# Mutations at a nanobody interface with a bacterial thioredoxin domain

A surface that combines acidic side chains, small nonpolar patches and a glycine-rich loop poses a mixed chemical problem: a binder must cover the nonpolar parts without stranding charges or backbone groups that water would otherwise satisfy. This site belonged to a thioredoxin domain-containing protein from Bacteria candidate phyla, and the binder was a 115-residue nanobody.

Target sequence: MLLFFYGEECPHCHRMMPLLDRLEAEHSVKFQRLETWHNAENARKLKEYDPGGEKCGGVPFFFNINTQAFVCGEVAYEDLLPLIGDAEEADA

Starting nanobody: EVQLVESGGGLVQAGESLRLSCAASGSISSFSQVGWYRQPPGKQREGVAAIFSGGFTWYAESVKGRFAISKANAKNTVYLQMNSLRPEDTAVYYCKVLDRGSSYWGQGTQVTVSS

Backbone model:
Amino acid sequence: MLLFFYGEECPHCHRMMPLLDRLEAEHSVKFQRLETWHNAENARKLKEYDPGGEKCGGVPFFFNINTQAFVCGEVAYEDLLPLIGDAEEADA
Amino acid sequence: EVQLVESGGGLVQAGESLRLSCAASGSISSFSQVGWYRQPPGKQREGVAAIFSGGFTWYAESVKGRFAISKANAKNTVYLQMNSLRPEDTAVYYCKVLDRGSSYWGQGTQVTVSS
Repeated sequence: MLLFFYGEECPHCHRMMPLLDRLEAEHSVKFQRLETWHNAENARKLKEYDPGGEKCGGVPFFFNINTQAFVCGEVAYEDLLPLIGDAEEADA
Repeated sequence: EVQLVESGGGLVQAGESLRLSCAASGSISSFSQVGWYRQPPGKQREGVAAIFSGGFTWYAESVKGRFAISKANAKNTVYLQMNSLRPEDTAVYYCKVLDRGSSYWGQGTQVTVSS
């Protein structure tokens, strides 16, 4: 399962959304997109996957539950390919 | 700032092996991902292999079974072992580190594989 934590007003997050759309289409994967700046449950979930902010400390934050791989911040399209690993076989 | 220096490139014959190294200055013990990328002549840069902080590795389909990525945390160094090289592996190879919202690139090392 692939997670994308973002903030609605986060410019870096919005710049990543077209890249994420492309990745999902080209590799038949799906990210669960979790807005954290106006949704308290998703903000709590972010802390669950990034306790103490040790991995990222903010958004955008990309996480693969199966491999524990993560990507933090605004990155290039090709930096996301390793993250999806074997997720192409799983329904997101 | 983290500086990355690639080494180990060169000219080899098809079927031979090379090992690339990416040595980092300073501490990168908390990096989220270290990756090898390549840019073939006249083509777009493409991902080759990656290793995550947790040890998970990823490979592009075109190199699976031939290339192996590894790291030596004590040396702040990441390696790419490239076996059974083919002419289409010819490219400039770059190391890239992702660290908490920052990315750092090496200068690149040329790998040329002749038939």

All structures and outcomes here came from computation, and no affinity was measured. Numbering is sequential along each chain and follows no antibody scheme. Mutations always refer to the binder, and target residues are identified as such. Each design was made from, and compared with, the best so far, called the incumbent.

## CDR3 and the target's glycine-rich loop

Design 1 introduced Gly101Tyr in CDR3, where glycine only grazed target Cys72 and Gly73. The likely result was better binding, and this design became the incumbent. Tyrosine packed against target Cys56, Cys72 and Gly73 and hydrogen-bonded to the Cys56 backbone, while binder Arg100 gained a bond to the backbone of target Lys55. A flat ring with a polar tip probably suited a surface where small residues leave the main chain exposed.

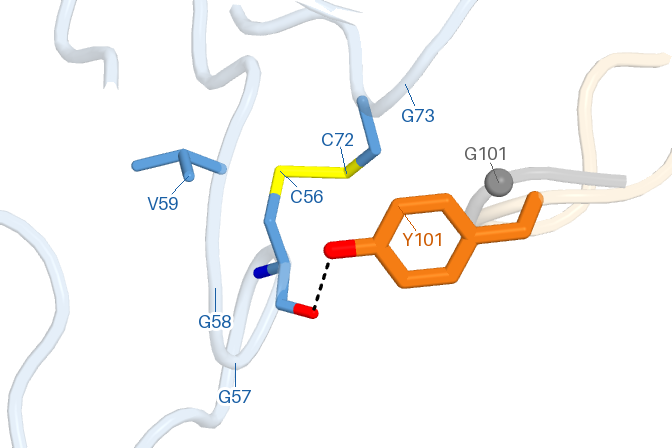
Gly101Tyr beside target Cys56, Cys72 and Gly73, with the old side chain in gray, the new one in orange and target residues in blue. Throughout, dashed lines are the polar contacts of just the one model drawn; the text goes by what most predictions agree on, which may be fewer bonds.

Design 2 combined Gln33Lys + Trp58Met + Tyr101Asp. Gln33 had hydrogen-bonded to the backbone of target Asp79, Trp58 had rested on target Leu81 and Pro82, and Tyr101 had made the contacts just described. Predicted binding fell sharply. The complex could not be modelled reliably, and although losing two aromatic rings was a plausible cause, the three effects were inseparable.

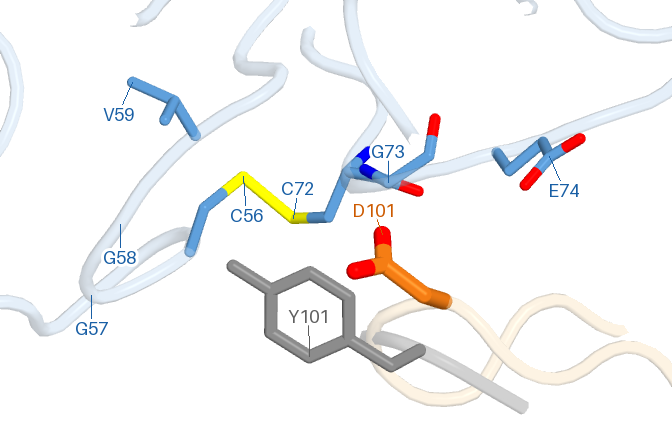
Tyr101Asp, laid onto the earlier design's pose, near target Cys56, Cys72 and Gly73.

Design 3 carried Gly54Arg + Phe56Gly + Tyr101Gly. Binder Gly54 had no consistent partner, Phe56 lay against target Thr67, and Tyr101 covered the two target cysteines. Contact with the target was expected to weaken greatly. No dependable binding mode emerged, perhaps because two glycines left both CDR2 and CDR3 with less surface to offer.

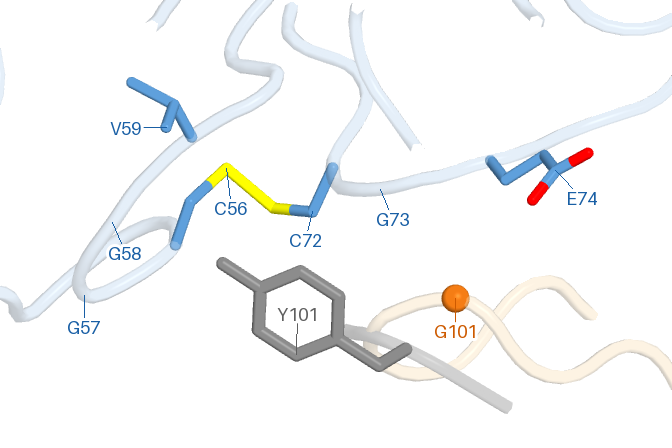
Tyr101Gly near target Cys56 to Val59, Cys72 and Gly73.

Design 4 made the single mutation Arg100Trp. The arginine had hydrogen-bonded to the backbones of target Gly53 and Lys55 and leaned on target Cys56. In the model, the exchange severely impaired binding, and the binder's placement became uncertain. A rigid, neutral indole probably could not replace a flexible cation reaching toward backbone carbonyls.

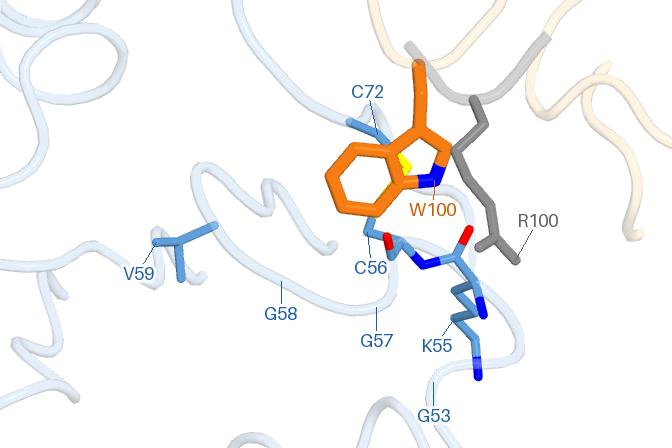
Arg100Trp, laid onto the earlier design's pose, near target Gly53, Lys55 and Cys56.

Design 5 replaced the same arginine, with the same contacts, through Arg100Lys. The computed outcome was essentially no change, and the incumbent stayed. Lysine only brushed target Gly53 to Cys56 and Cys72. Arginine's particular hydrogen bonds thus seemed dispensable, provided the side chain remained long, flexible and positive.

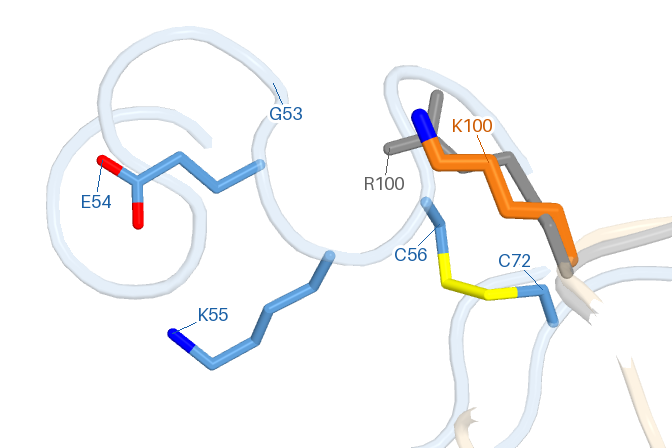
Arg100Lys near target Gly53 to Cys56 and Cys72.

## The binding face across all three CDRs

Design 6 introduced Ser32Ala + Phe56Gly + Trp58Tyr. Ser32 had touched target Phe70, Phe56 target Thr67, and Trp58 target Leu81 and Pro82. The prediction was much worse binding, with no trustworthy arrangement of the two chains. Tyr101 was still present, so it evidently could not compensate, possibly because one CDR2 ring was gone and another had shrunk.

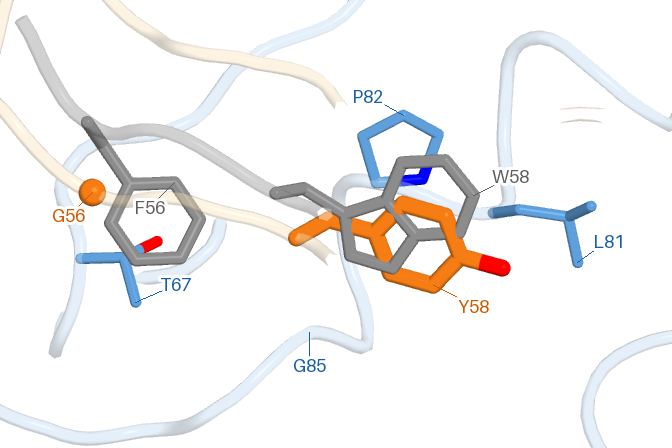
Trp58Tyr and Phe56Gly near target Thr67, Leu81, Pro82 and Gly85.

Design 7 combined Gly54Lys + Tyr101Gly + Ser102Gln. Of the original residues, only Tyr101 made regular contact, at target Cys56, Cys72 and Gly73. Modelled binding was greatly reduced, and no reliable complex was found. The starting design had adopted a defined pose with Gly101, so the other two mutations probably contributed.

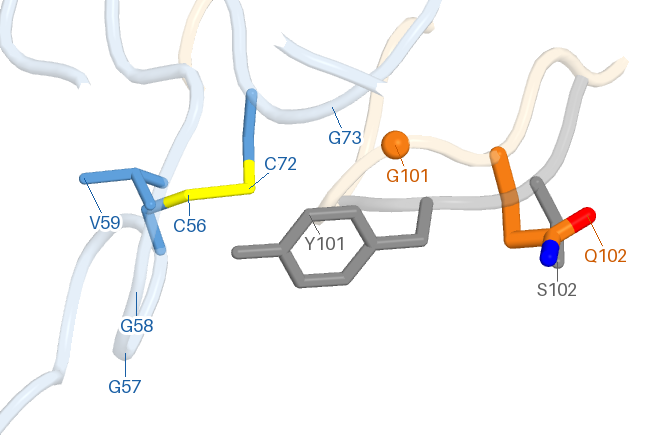
Tyr101Gly and Ser102Gln near target Cys56, Cys72 and Gly73.

Design 8 carried Gln33Tyr + Ser53Asp + Tyr101Asn. Gln33 had bonded to the backbone of target Asp79, binder Ser53 had skimmed target Phe70, and Tyr101 had lain over the cysteines. The association was predicted to weaken substantially, and its geometry was unresolved. Asparagine's short reach or an added carboxylate near an acidic target might have been responsible.

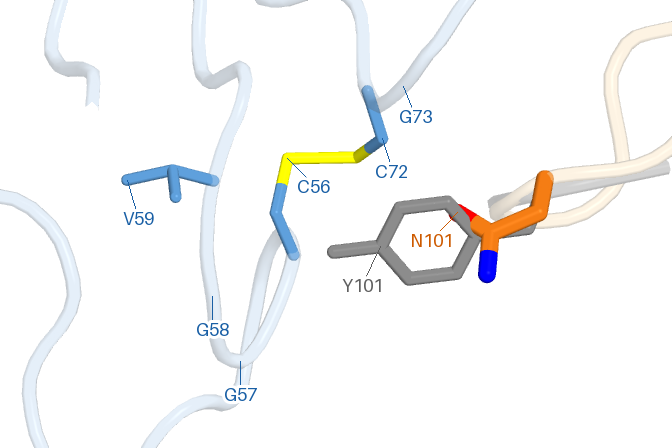
Tyr101Asn, laid onto the earlier design's pose, near target Cys56, Cys72 and Gly73.

Design 9 applied Gln33Met + Phe52Leu + Tyr101Gly. Besides the Gln33 backbone bond and the Tyr101 contacts, this altered the packing of Phe52 on target Ala69 and Pro82. Together the mutations badly impaired computed binding. No convincing pose remained. Two rings had been removed at once, and no mutation could be judged individually.

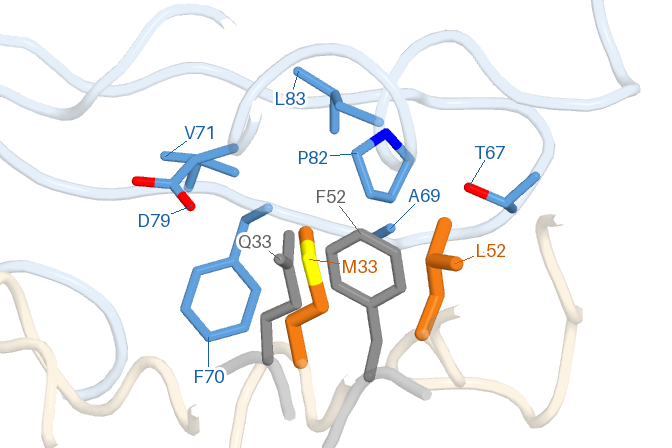
Phe52Leu and Gln33Met near target Ala69, Val71, Asp79 and Pro82.

Design 10 contained only Tyr101Ile, replacing the residue that packed on target Cys56, Cys72 and Gly73 and bonded to the Cys56 backbone. The predicted outcome was a decline. Isoleucine kept no stable contact with the target. Hydrophobicity alone therefore appeared insufficient, as a short, branched side chain has neither tyrosine's reach nor its hydroxyl.

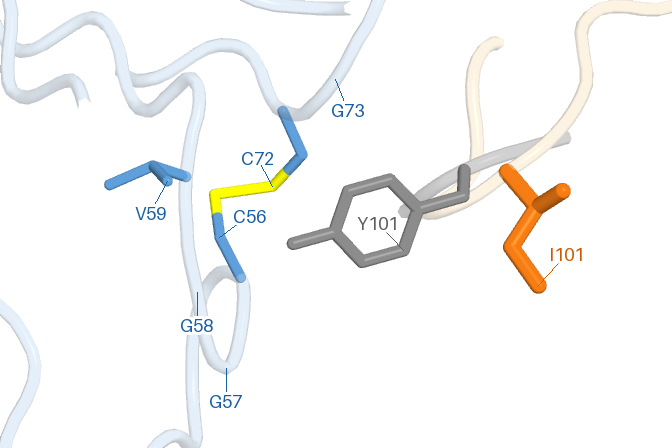
Tyr101Ile near target Cys56 to Val59, Cys72 and Gly73.

Design 11 combined Gly54Lys + Phe56Gly + Tyr101Gly, altering a glycine without a regular partner, the ring on target Thr67 and the ring on the target cysteines. Far worse binding was the likely result. As in design 3, the chains had no credible fit, so using lysine instead of arginine at binder position 54 made no evident difference.

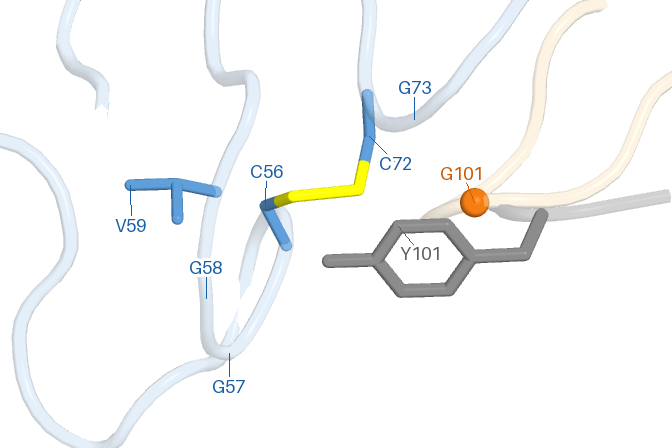
Tyr101Gly beside target Cys56, Gly58, Val59 and Cys72.

Design 12 introduced Trp58Phe + Leu98Arg + Tyr101His. Trp58 had covered target Leu81 and Pro82, Leu98 had packed against target Asp79, and Tyr101 had occupied the cysteine patch. Computed binding dropped steeply, leaving the interface undefined. Arginine might have paired with that aspartate, but binder Lys96 already did so, and crowded charges or the two smaller rings could have been costly.

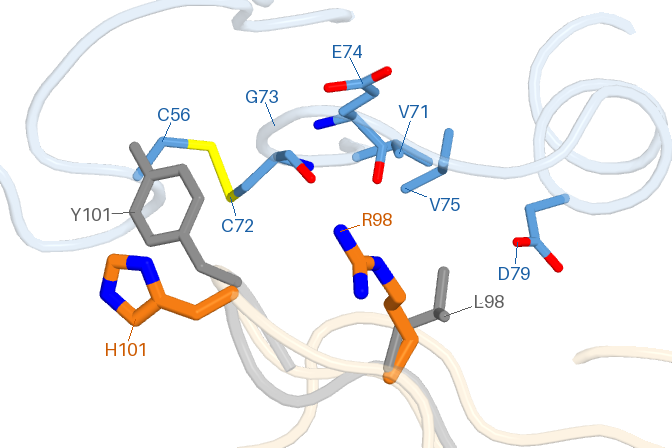
Tyr101His and Leu98Arg, laid onto the earlier design's pose, near target Cys56, Val71, Cys72 and Asp79.

## CDR1, CDR2 and the target helix

Design 13 made Gln33Met alone, replacing the amide that hydrogen-bonded to the backbone of target Asp79. Contact with the target was predicted to strengthen, and this design became the incumbent, retaining Tyr101. Methionine gave up the hydrogen bond and packed on target Pro82. A flexible nonpolar chain probably fitted better beside the proline, which binder Ala50, Phe52 and Trp58 also touched. The same mutation had been part of design 9, where its companions apparently masked the benefit.

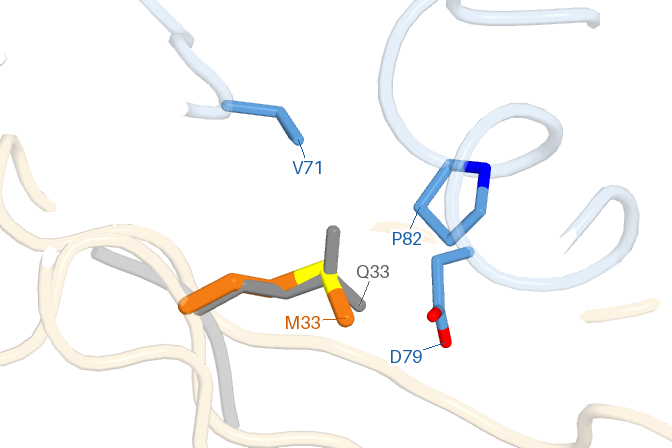
Gln33Met near target Val71, Asp79 and Pro82.

Design 14 combined Ser32Gly + Tyr59Arg + Arg100Lys. Ser32 had packed on target Phe70, Tyr59 had no lasting contact, and Arg100 in this incumbent bonded to the backbones of target Gly53, Glu54 and Cys56. The set boosted modelled binding, and all three mutations were carried forward.

Gly32 only grazed target Phe70, Arg59 formed a salt bridge with target Asp91, and Lys100 bonded to the backbone of target Gly53 and packed on target Lys55. Elsewhere, binder Phe56 reached target Asp86, and framework Lys64 paired with target Glu88. Engaging the target's acidic C-terminal stretch was a plausible source of the gain, although neither Ser32Gly nor Tyr59Arg was tested alone.

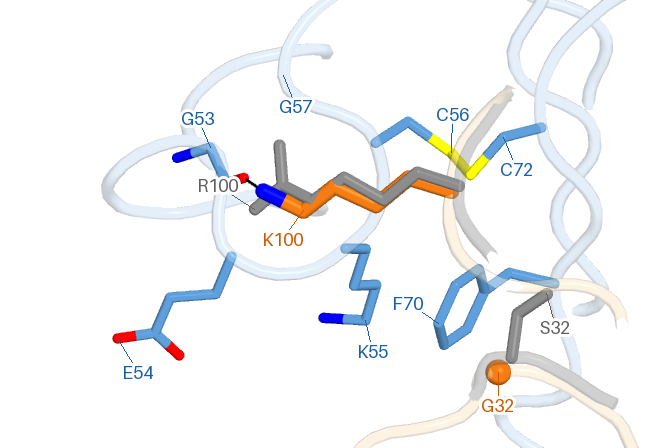
Arg100Lys and Ser32Gly near target Gly53, Lys55, Cys56 and Phe70.

## The edges of the site at CDR2 and CDR3

Design 15 introduced Phe56Tyr, where phenylalanine now packed on target Thr67, Asp86 and Ala87. The computed outcome was little or no change, and the incumbent was retained. Tyrosine kept only the contact with target Thr67, suggesting that either ring served and that the hydroxyl added nothing useful.

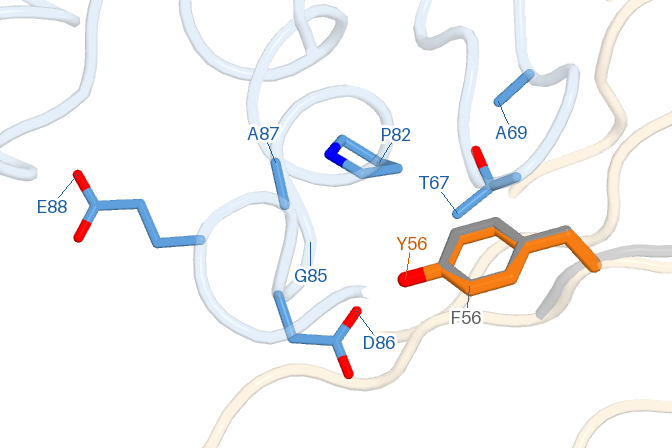
Phe56Tyr near target Thr67, Asp86 and Ala87.

Design 16 applied Gly54Arg + Phe56Gly + Tyr101Gly to the newer incumbent. Gly54 still lacked a partner, and Phe56 made the three contacts above. Tyr101 here packed on target Cys56, Gly58, Val59, Cys72 and Gly73, bonding to the Gly58 and Val59 backbones. Predicted binding was much worse, although this time a pose could be examined. Binder Gly56 lost contact, Gly101 merely brushed target Cys72, and Arg54 touched target Gln68 while lying close to target Lys55. Lost packing and repulsion between like charges could both have contributed.

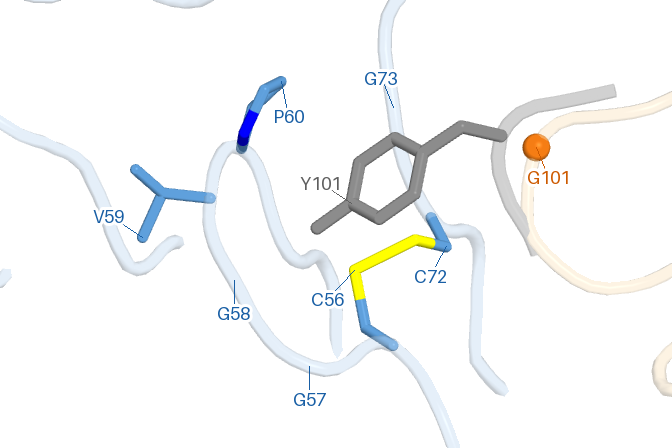
Tyr101Gly near target Cys56 to Pro60, Cys72 and Gly73.

Design 17 made Lys100Arg, replacing the lysine that bonded to the backbone of target Gly53 and packed on target Lys55. Modelled binding was about the same, so lysine stayed. Arginine bonded to the backbones of target Gly53, Glu54 and Cys56, while binder Lys64 lost its salt bridge to target Glu88. As in design 5, the two cations appeared interchangeable.

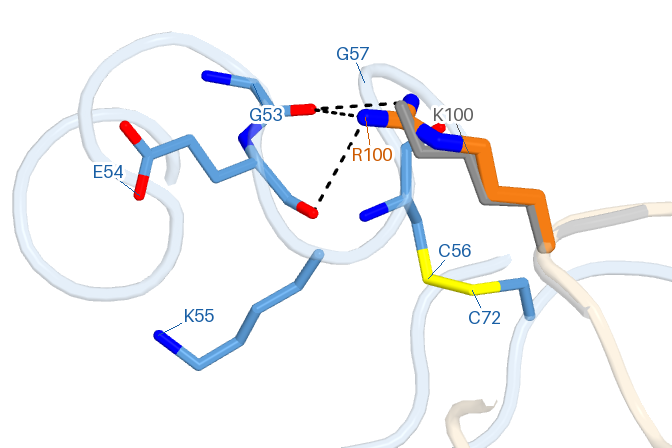
Lys100Arg near target Gly53, Glu54 and Cys56.

Design 18 carried Phe56Gly alone, at the ring that lay on target Thr67, Asp86 and Ala87. Contact with the target was expected to weaken greatly. Glycine made no persistent contact, and the bridge from binder Lys64 to target Glu88 disappeared. Because design 17 lost that bridge without penalty, the missing ring, or the added flexibility of CDR2, was the likelier cause. This mutation may also have contributed in designs 3, 6, 11 and 16.

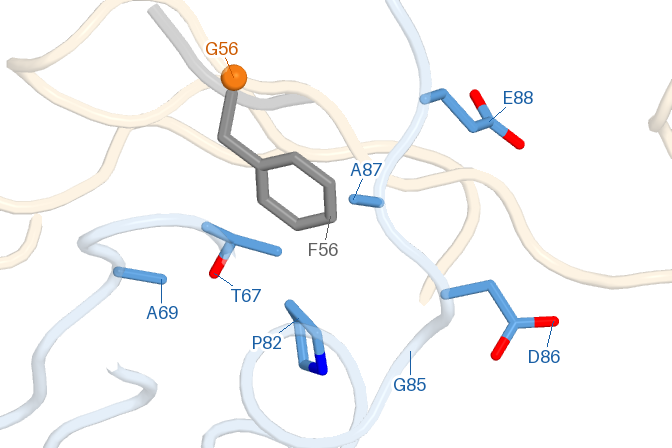
Phe56Gly near target Thr67, Asp86, Ala87 and Glu88.

## The complete interface

The best overall was design 14, which differed from the start by Ser32Gly + Gln33Met + Tyr59Arg + Arg100Lys + Gly101Tyr. It was predicted to bind far better than the starting nanobody, with a confidently modelled interface.

Final nanobody: EVQLVESGGGLVQAGESLRLSCAASGSISSFGMVGWYRQPPGKQREGVAAIFSGGFTWRAESVKGRFAISKANAKNTVYLQMNSLRPEDTAVYYCKVLDKYSSYWGQGTQVTVSS

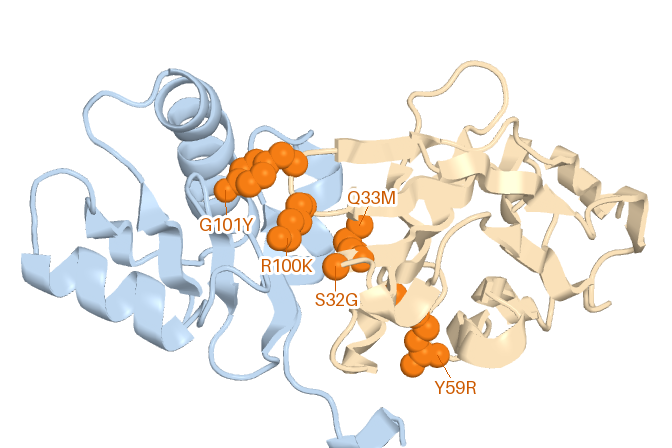
The final complex, with the target in pale blue, the binder in pale orange and the side chains that differ from the start as orange spheres.

The predictions favored an aromatic ring at each side of the site: tyrosine at binder position 101, lying over target Cys56 and Cys72 and bonding to the loop backbone, and phenylalanine or tyrosine at position 56, against target Thr67. Between them, the favored design surrounded target Pro82 with nonpolar Met33, Ala50, Phe52 and Trp58. Of those four, only position 33 was tested alone.

Polar contacts completed the modelled interface. Binder position 100 accepted lysine or arginine beside the target loop. Binder Tyr37 and Lys96 engaged target Asp79, with Leu98 packed alongside, while Arg59 and Lys64 met target Asp91 and Glu88, although the individual value of these contacts was not established.

The predictions argued against glycine at binder position 56, glycine or isoleucine at 101, and tryptophan at 100. Cations at position 54 and smaller residues at 52 or 58 appeared only in poorly performing combinations, so they warranted caution on weaker evidence.